A site that sets helices beside β-strands poses a mixed chemical problem: a binder must cover nonpolar side chains, satisfy exposed backbone groups and accommodate charges of both signs. Here the site belongs to an LpdD-like chaperone-like domain-containing protein from Eubacteriales, and the binder is a nanobody, numbered sequentially along its chain. All structures and binding effects below come from computation rather than experiment.

Target sequence: MEVRGTAVVTGNGIVVHLFGGELPHVGSIVVSQPRPSLQAGGGTSCTSSTLNLVGHKDDELARPVAEMLSRKLNQVVVVVAGVHVDAATAQEIRQLSQHGMGVAKRLLEQITDSG

Starting nanobody: QVQLQESGGGLVQAGGSLRLSCAASGSIDYILFMGWYRQAPGKEREFVAGITNNGITNYADSVKGRFTISRDNAKNTVYLQMNSLKPEDTAVYYCAVSGLDVYRGGVIEFEITTYWGQGTQVTVSS

Backbone model:
């Protein structure tokens, strides 16, 4: 499976598009909004909203990206994902979502690199 | 180009152990995942075990408790310790590495590519 994408940093948020090897499409949209953490010690948490189109499971890839970036950057993050997975097993879907964690970490590093 | 060098396969009696290793080298910005798949004759390739860049591991149910995956991030090397081997573990084992490349310009562009080793044979005799 091959996933590509773009991240656009705006003045009021970040838009990420994730897509797999086919023509870009929309399978899922995740919007994460930062909020103060309710736990002692503070920090930033987030609230997420997900829109899934029928027949797509792209939110498992998109959600980790949206939530990590929103918490760490304290900004609204929109992730649009469209990755085609024909006969994916539960194990393959779990692995795909774990790629999302790594993608999010690397994007965070690139965005916060003092350019 | 990414190159994968696999080693550690061979012939072993049932109940025995083998340790596979796979070293990734070449031009890759960031490794997201390293793991092992296997393919027995006449069957489809199946997932065996994998480990993410932050240490999260996953195992196929058929090997859980018997196989252990680990990695050395400094060497970009993944290991599969295979204990209590059974004849049904006989297969060609393939190393798989998923890399992330990031291109900075007006926008940040990125690409995830999966690279495959040539495979190493594991044969478990009765």
């Amino acid at each position: 499976m091959e996933v590509r994408g773009t991240a656009v940093v705006t003045g009021n948020g970040i838009v990420v598009h994730l897509f797999g090897g086919e023509l870009p499409h929309v399978g899922s949209i995740v919007v994460s909004q930062p909020r103060p953490s309710l736990q002692a010690g503070g920090g930033t948490s987030c609230t997420s909203s997900t829109l899934n189109l029928v027949g797509h499971k792209d939110d498992e890839l998109a959600r980790p990206v949206a939530e990590m970036l929103s918490r760490k950057l304290n900004q609204v993050v929109v992730v649009v994902a469209g990755v085609h997975v024909d006969a994916a097993t539960a194990q393959e879907i779990r692995q795909l979502s774990q790629h999302g964690m790594g993608v999010a970490k690397r994007l965070l590093e690139q965005i916060t690199d003092s350019g | 180009q990414v190159q994968l060098q696999e080693s550690g396969g061979g012939l072993v009696q049932a109940g025995g152990s083998l340790r596979l290793s796979c070293a990734a080298s070449g031009s890759i910005d960031y490794i997201l995942f390293m793991g092992w798949y296997r393919q027995a004759p006449g069957k489809e390739r199946e997932f065996v075990a994998g480990i993410t860049n932050n240490g999260i591991t996953n195992y196929a149910d058929s090997v859980k408790g018997r196989f252990t995956i680990s990695r050395d991030n400094a060497k970009n090397t993944v290991y599969l310790q295979m204990n209590s081997l059974k004849p049904e573990d006989t297969a060609v084992y393939y190393c798989a590495v998923s890399g992330l490349d990031v291109y900075r310009g007006g926008v940040i562009e990125f690409e995830i590519t999966t690279y495959w080793g040539q495979g190493t044979q594991v044969t478990v005799s009765s």

The first mutant swaps Leu32 to Pro in CDR1 and Phe110 to Asn in CDR3. Leu32 rests on the target's His99 and Gly102, while Phe110 lies among its Arg4, Gly5, Thr6, Val16, Leu18, Val103 and Leu107, bonding backbone to backbone with Gly5. The pair is predicted to make the nanobody bind far worse. No reliable pose emerges; asparagine probably cannot fill the nonpolar pocket, though proline may also distort CDR1.

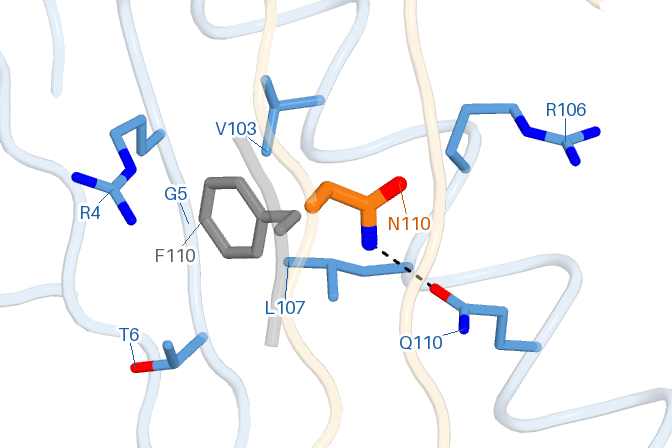
Phe110 to Asn near Gly5, Val103 and Leu107, with the old side chain gray, the new one orange and target residues blue. Here and below, any dashes link polar atoms that lie close in one sampled model; the discussion ignores those that don't recur across predictions.

The next mutant combines Asp29 to Tyr, Leu100 to Val and Val107 to Ile. Asp29 forms a salt bridge with the target's Arg106, Leu100 covers its Val103 and Arg106, and Val107 meets its Val8. These swaps greatly weaken predicted binding. The placement becomes uncertain, perhaps through lost charge pairing or valine's shorter reach.

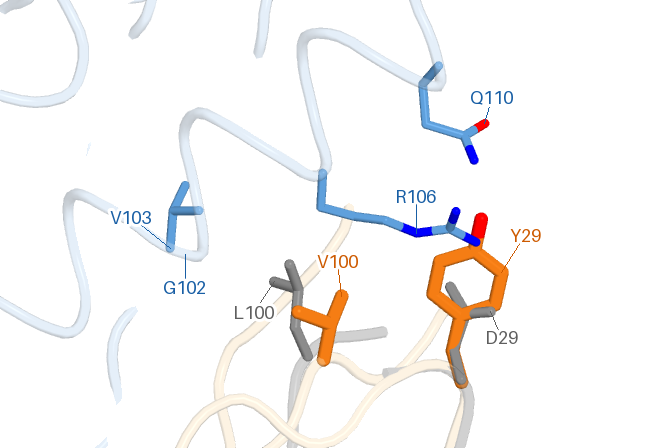
Leu100 to Val and Asp29 to Tyr, overlaid on the earlier pose near the target's Val103 and Arg106.

Asn58 to Asp alters a CDR2 residue that hydrogen-bonds to the target's Gln98. For modelled binding, the swap is beneficial, and this mutant becomes the running best. Asp58 forms a salt bridge with the target's Arg94, likely gaining a charge partner at little steric cost. The binder's Ser98 also settles against the target's His99, while its Phe47 leaves Gln95.

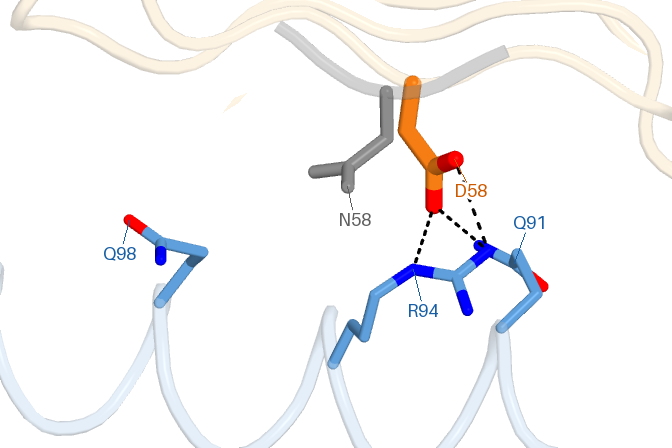
Asn58 to Asp beside the target's Gln91, Arg94 and Gln98.

Tyr30 to Phe removes the hydroxyl from a CDR1 ring that leans on the target's Arg106. Predicted affinity is compromised. Phe30 only grazes the target's Gly102, suggesting that in this setting the ring slips off the arginine.

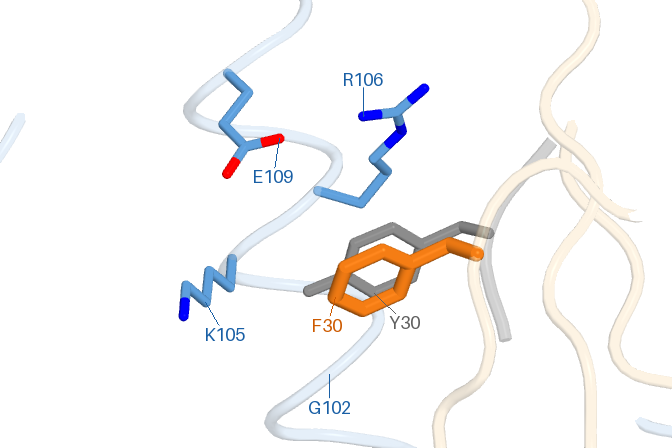
Tyr30 to Phe near the target's Gly102, Lys105 and Arg106.

Tyr30 to Phe returns with Leu100 to Gln and Glu111 to Val. Tyr30 and Leu100 both contact the target's Arg106, Leu100 also covers Val103, and Glu111 lies on its Arg4, near the like-charged Glu2. The prediction is a much worse binder, with no dependable pose. Polar glutamine against Val103 may outweigh any relief of charge repulsion.

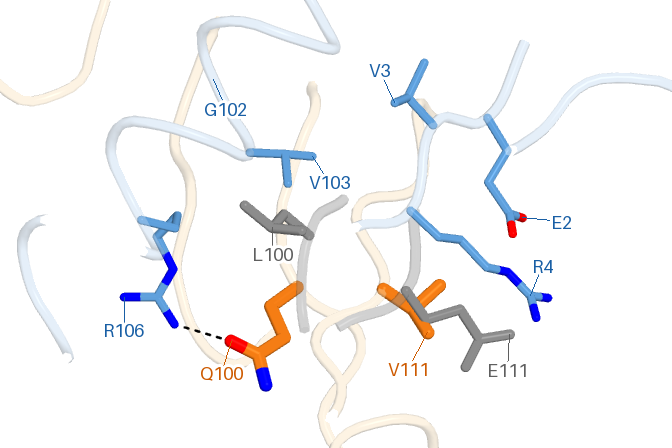
Glu111 to Val and Leu100 to Gln near the target's Glu2, Arg4, Val103 and Arg106.

Another mutant pairs Asp29 to Lys with Ile108 to His. Asp29 here only brushes the target's Arg106, and Ile108 shares a backbone hydrogen bond with its Ala7. Relative to the running best, it is expected to bind far worse. Its pose is unresolved; lysine could repel Arg106, or histidine could disturb the strand pairing.

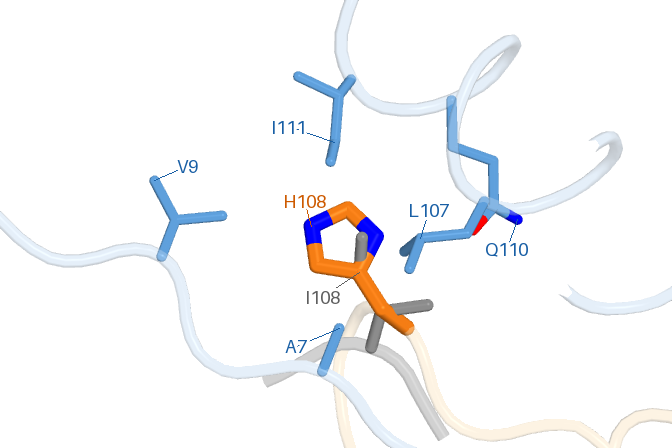
Ile108 to His near the target's Ala7, Leu107 and Ile111.

Leu100 to Phe enlarges the side chain over the target's Val103 and Arg106, while Thr114 to His replaces one that skims its Met1 and Glu2. Together they make the nanobody bind much worse in the model. No convincing complex forms, possibly because the ring crowds the helix.

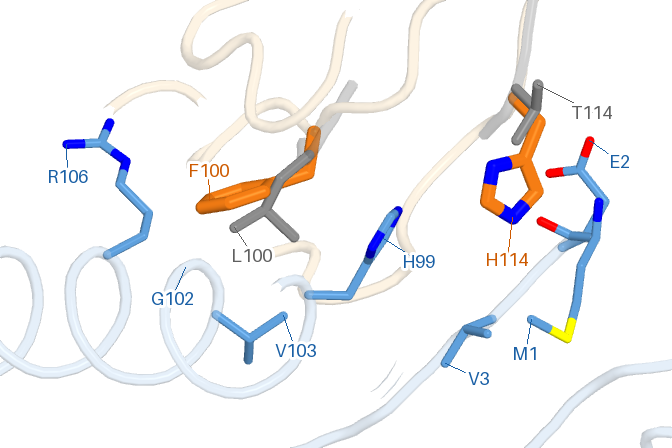
Thr114 to His and Leu100 to Phe, overlaid on the earlier pose near the target's Met1, Glu2, Val103 and Arg106.

Phe110 to Trp changes only the ring lodged between the target's strands and its helical Val103 and Leu107. This sharply weakens computed binding and leaves no trustworthy pose. With the asparagine mutant, it suggests a pocket that selects for size and shape as well as nonpolar character.

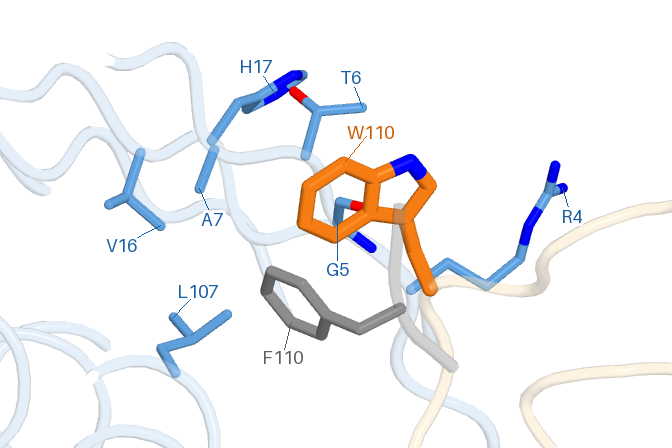
Phe110 to Trp, overlaid on the earlier pose near the target's Gly5, Val16 and Leu107.

Asn53 to Trp in CDR2 comes with Thr113 to Arg in CDR3. Asn53 has no lasting target contact, and Thr113 scarcely reaches the target's Glu2. For predicted binding the pair is beneficial, and it is carried forward. Trp53 spreads over the target's Met101, Gly102 and Lys105 and hydrogen-bonds to its Gln98 backbone. Arg113 forms a salt bridge with Glu2, and the binder's Arg104 gains a hydrogen bond to the target's Ser114. Both swaps plausibly contribute.

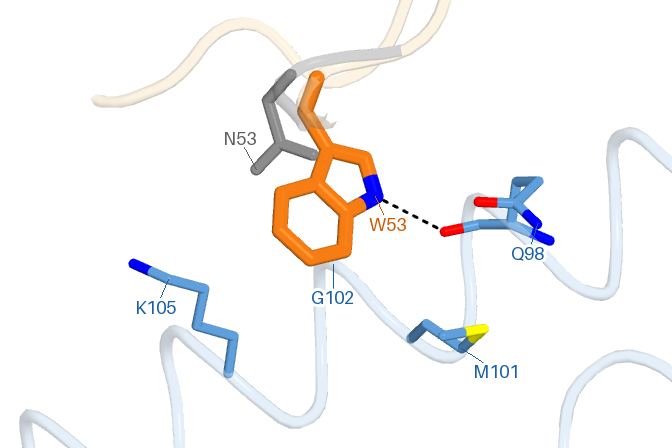
Asn53 to Trp beside the target's Gln98, Met101, Gly102 and Lys105.

Two reversions, Trp53 to Asn and Asp58 to Asn, accompany Thr114 to Asp. The outgoing residues hold, respectively, the target's helix around Met101, its Arg94 and its Met1 backbone. Modelled affinity is compromised. Asn53 loses contact, Asn58 keeps only a hydrogen bond to Arg94, and Arg104 releases the target's Ser114. Asp114 still bonds to Met1, so the reversions are the likelier cause.

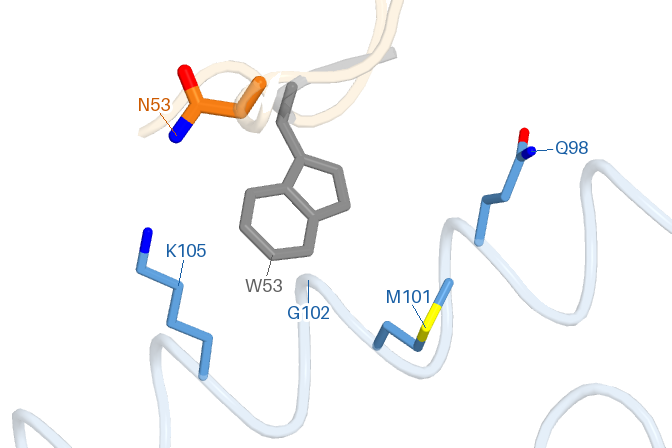
Trp53 to Asn beside the target's Gln98, Met101, Gly102 and Lys105.

Tyr30 to Glu and Leu32 to Asn put polar groups where CDR1 covers the target's Arg106, His99 and Gly102. The model gives a worse binder. Both new residues make only glancing contact, the binder's Phe33 leaves His99, and Trp53 loses Met101 and its hydrogen bond. Although Ile108 gains the target's Leu107, the helix appears to prefer nonpolar cover.

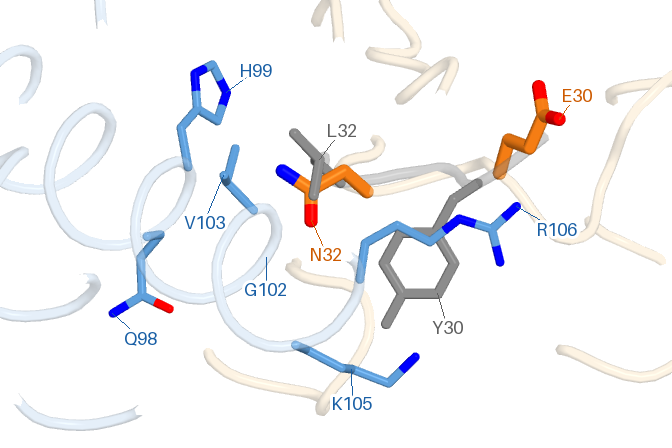
Leu32 to Asn and Tyr30 to Glu near the target's His99, Gly102 and Arg106.

Asp58 to Trp, Ser98 to Asp and Ile108 to Val alter residues that engage, respectively, the target's Arg94, its His99, and its Ala7 and Ile111. Relative to the running best, this mutant is predicted to bind worse. Trp58 lies along the target's Gln91, Arg94, Gln95 and Gln98, and Asp98 hydrogen-bonds to Gln95 and His99. Val108 keeps its backbone bond but loses Ile111, and Phe33 leaves His99. The new contacts apparently do not repay these losses and the missing salt bridge.

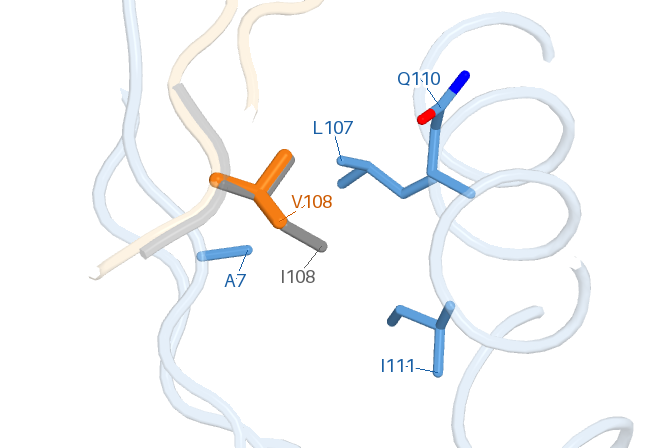
Ile108 to Val near the target's Ala7, Leu107 and Ile111.

Thr52 to Asn changes a CDR2 residue resting on the target's Gln98. The swap is predicted to make the nanobody bind no differently, and is not kept. Asn52 preserves the contact, so either small polar residue seems adequate, even though Arg104 loses its bond to the target's Ser114.

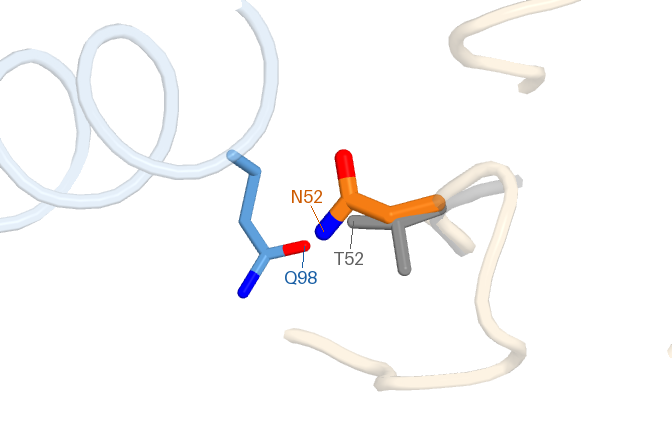
Thr52 to Asn beside the target's Gln98.

Tyr30 to Phe and Thr52 to Asn, at the target's Arg106 and Gln98, now join Arg104 to Lys. Arg104 hydrogen-bonds to the target's Gln110 backbone and Ser114. The combination improves predicted binding and becomes the running best. Phe30 stays on Arg106 this time, Asn52 stays on Gln98, and Lys104 keeps only the Gln110 bond. The contacts do not explain the gain, and no single swap can be credited.

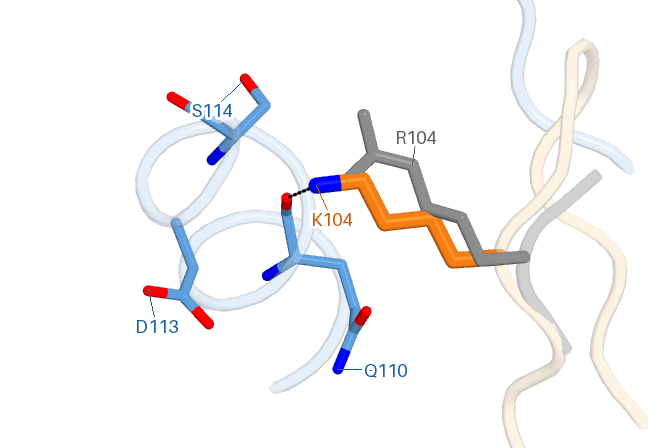
Arg104 to Lys near the target's Gln110, Asp113 and Ser114.

Gly106 to Glu alters a CDR3 residue with no persistent contact, and Arg113 to Lys alters the partner of the target's Glu2. For computed binding the pair is neutral, and the running best stands. Glu106 finds no partner, while Lys113 lies against Glu2 without a salt bridge, suggesting that a nearby positive charge suffices.

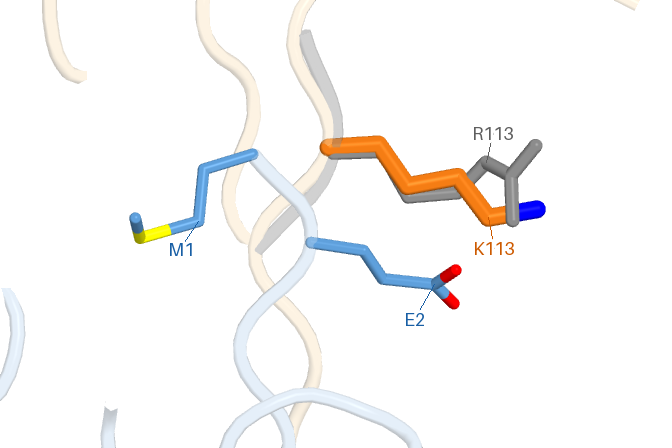
Arg113 to Lys beside the target's Met1 and Glu2.

Asp29 to Tyr, Leu100 to Ser and Ile108 to Tyr replace residues contacting, respectively, the target's Arg106, its Val103 and Arg106, and its Ala7 backbone. Predicted affinity is severely compromised. No stable placement is found; serine may leave Val103 uncovered, though either tyrosine could share the blame.

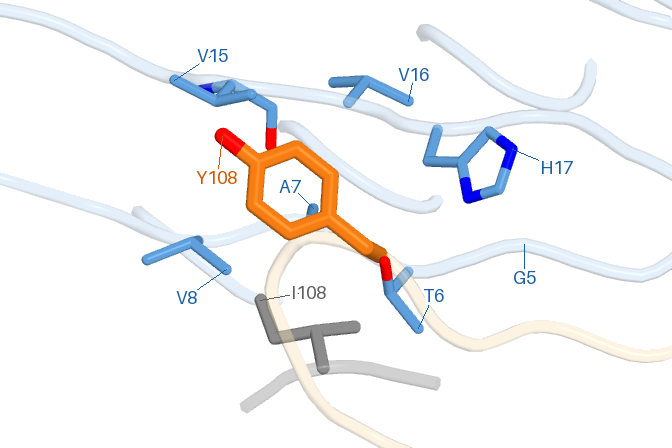
Ile108 to Tyr, overlaid on the earlier pose near the target's Thr6, Ala7 and Val8.

The best design overall carries Phe30, Asn52, Trp53, Asp58, Lys104 and Arg113. It is predicted to bind far better than the starting nanobody, with a confidently modelled interface.

Final nanobody: QVQLQESGGGLVQAGGSLRLSCAASGSIDFILFMGWYRQAPGKEREFVAGINWNGITDYADSVKGRFTISRDNAKNTVYLQMNSLKPEDTAVYYCAVSGLDVYKGGVIEFEIRTYWGQGTQVTVSS

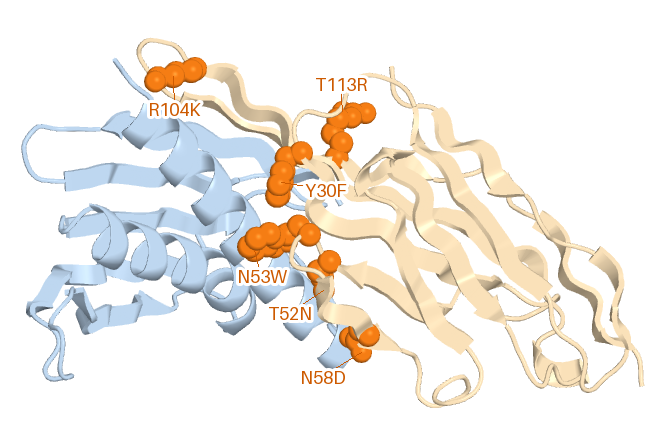
The final complex, with the target pale blue, the binder pale orange and side chains that differ from the start as orange spheres.

The predictions favor a binder whose CDR3 pairs its backbone, at positions 108, 110 and 112, with the target's Ala7, Gly5 and Val3, and places phenylalanine 110 in the pocket between strands and helix. Along the helix they favor leucines at binder positions 32 and 100, an aromatic ring at 30 against Arg106, and tryptophan at 53 over Met101 and Gly102. Around this core they favor complementary charge: aspartate at 58 for the target's Arg94, probably aspartate at 29 for Arg106, and a basic residue at 113 for Glu2. Position 52 accepts threonine or asparagine. They disfavor enlarging Phe110, making the CDR1 patch polar, and replacing Asp29, Leu100 or Ile108, although those three were only ever changed alongside other swaps.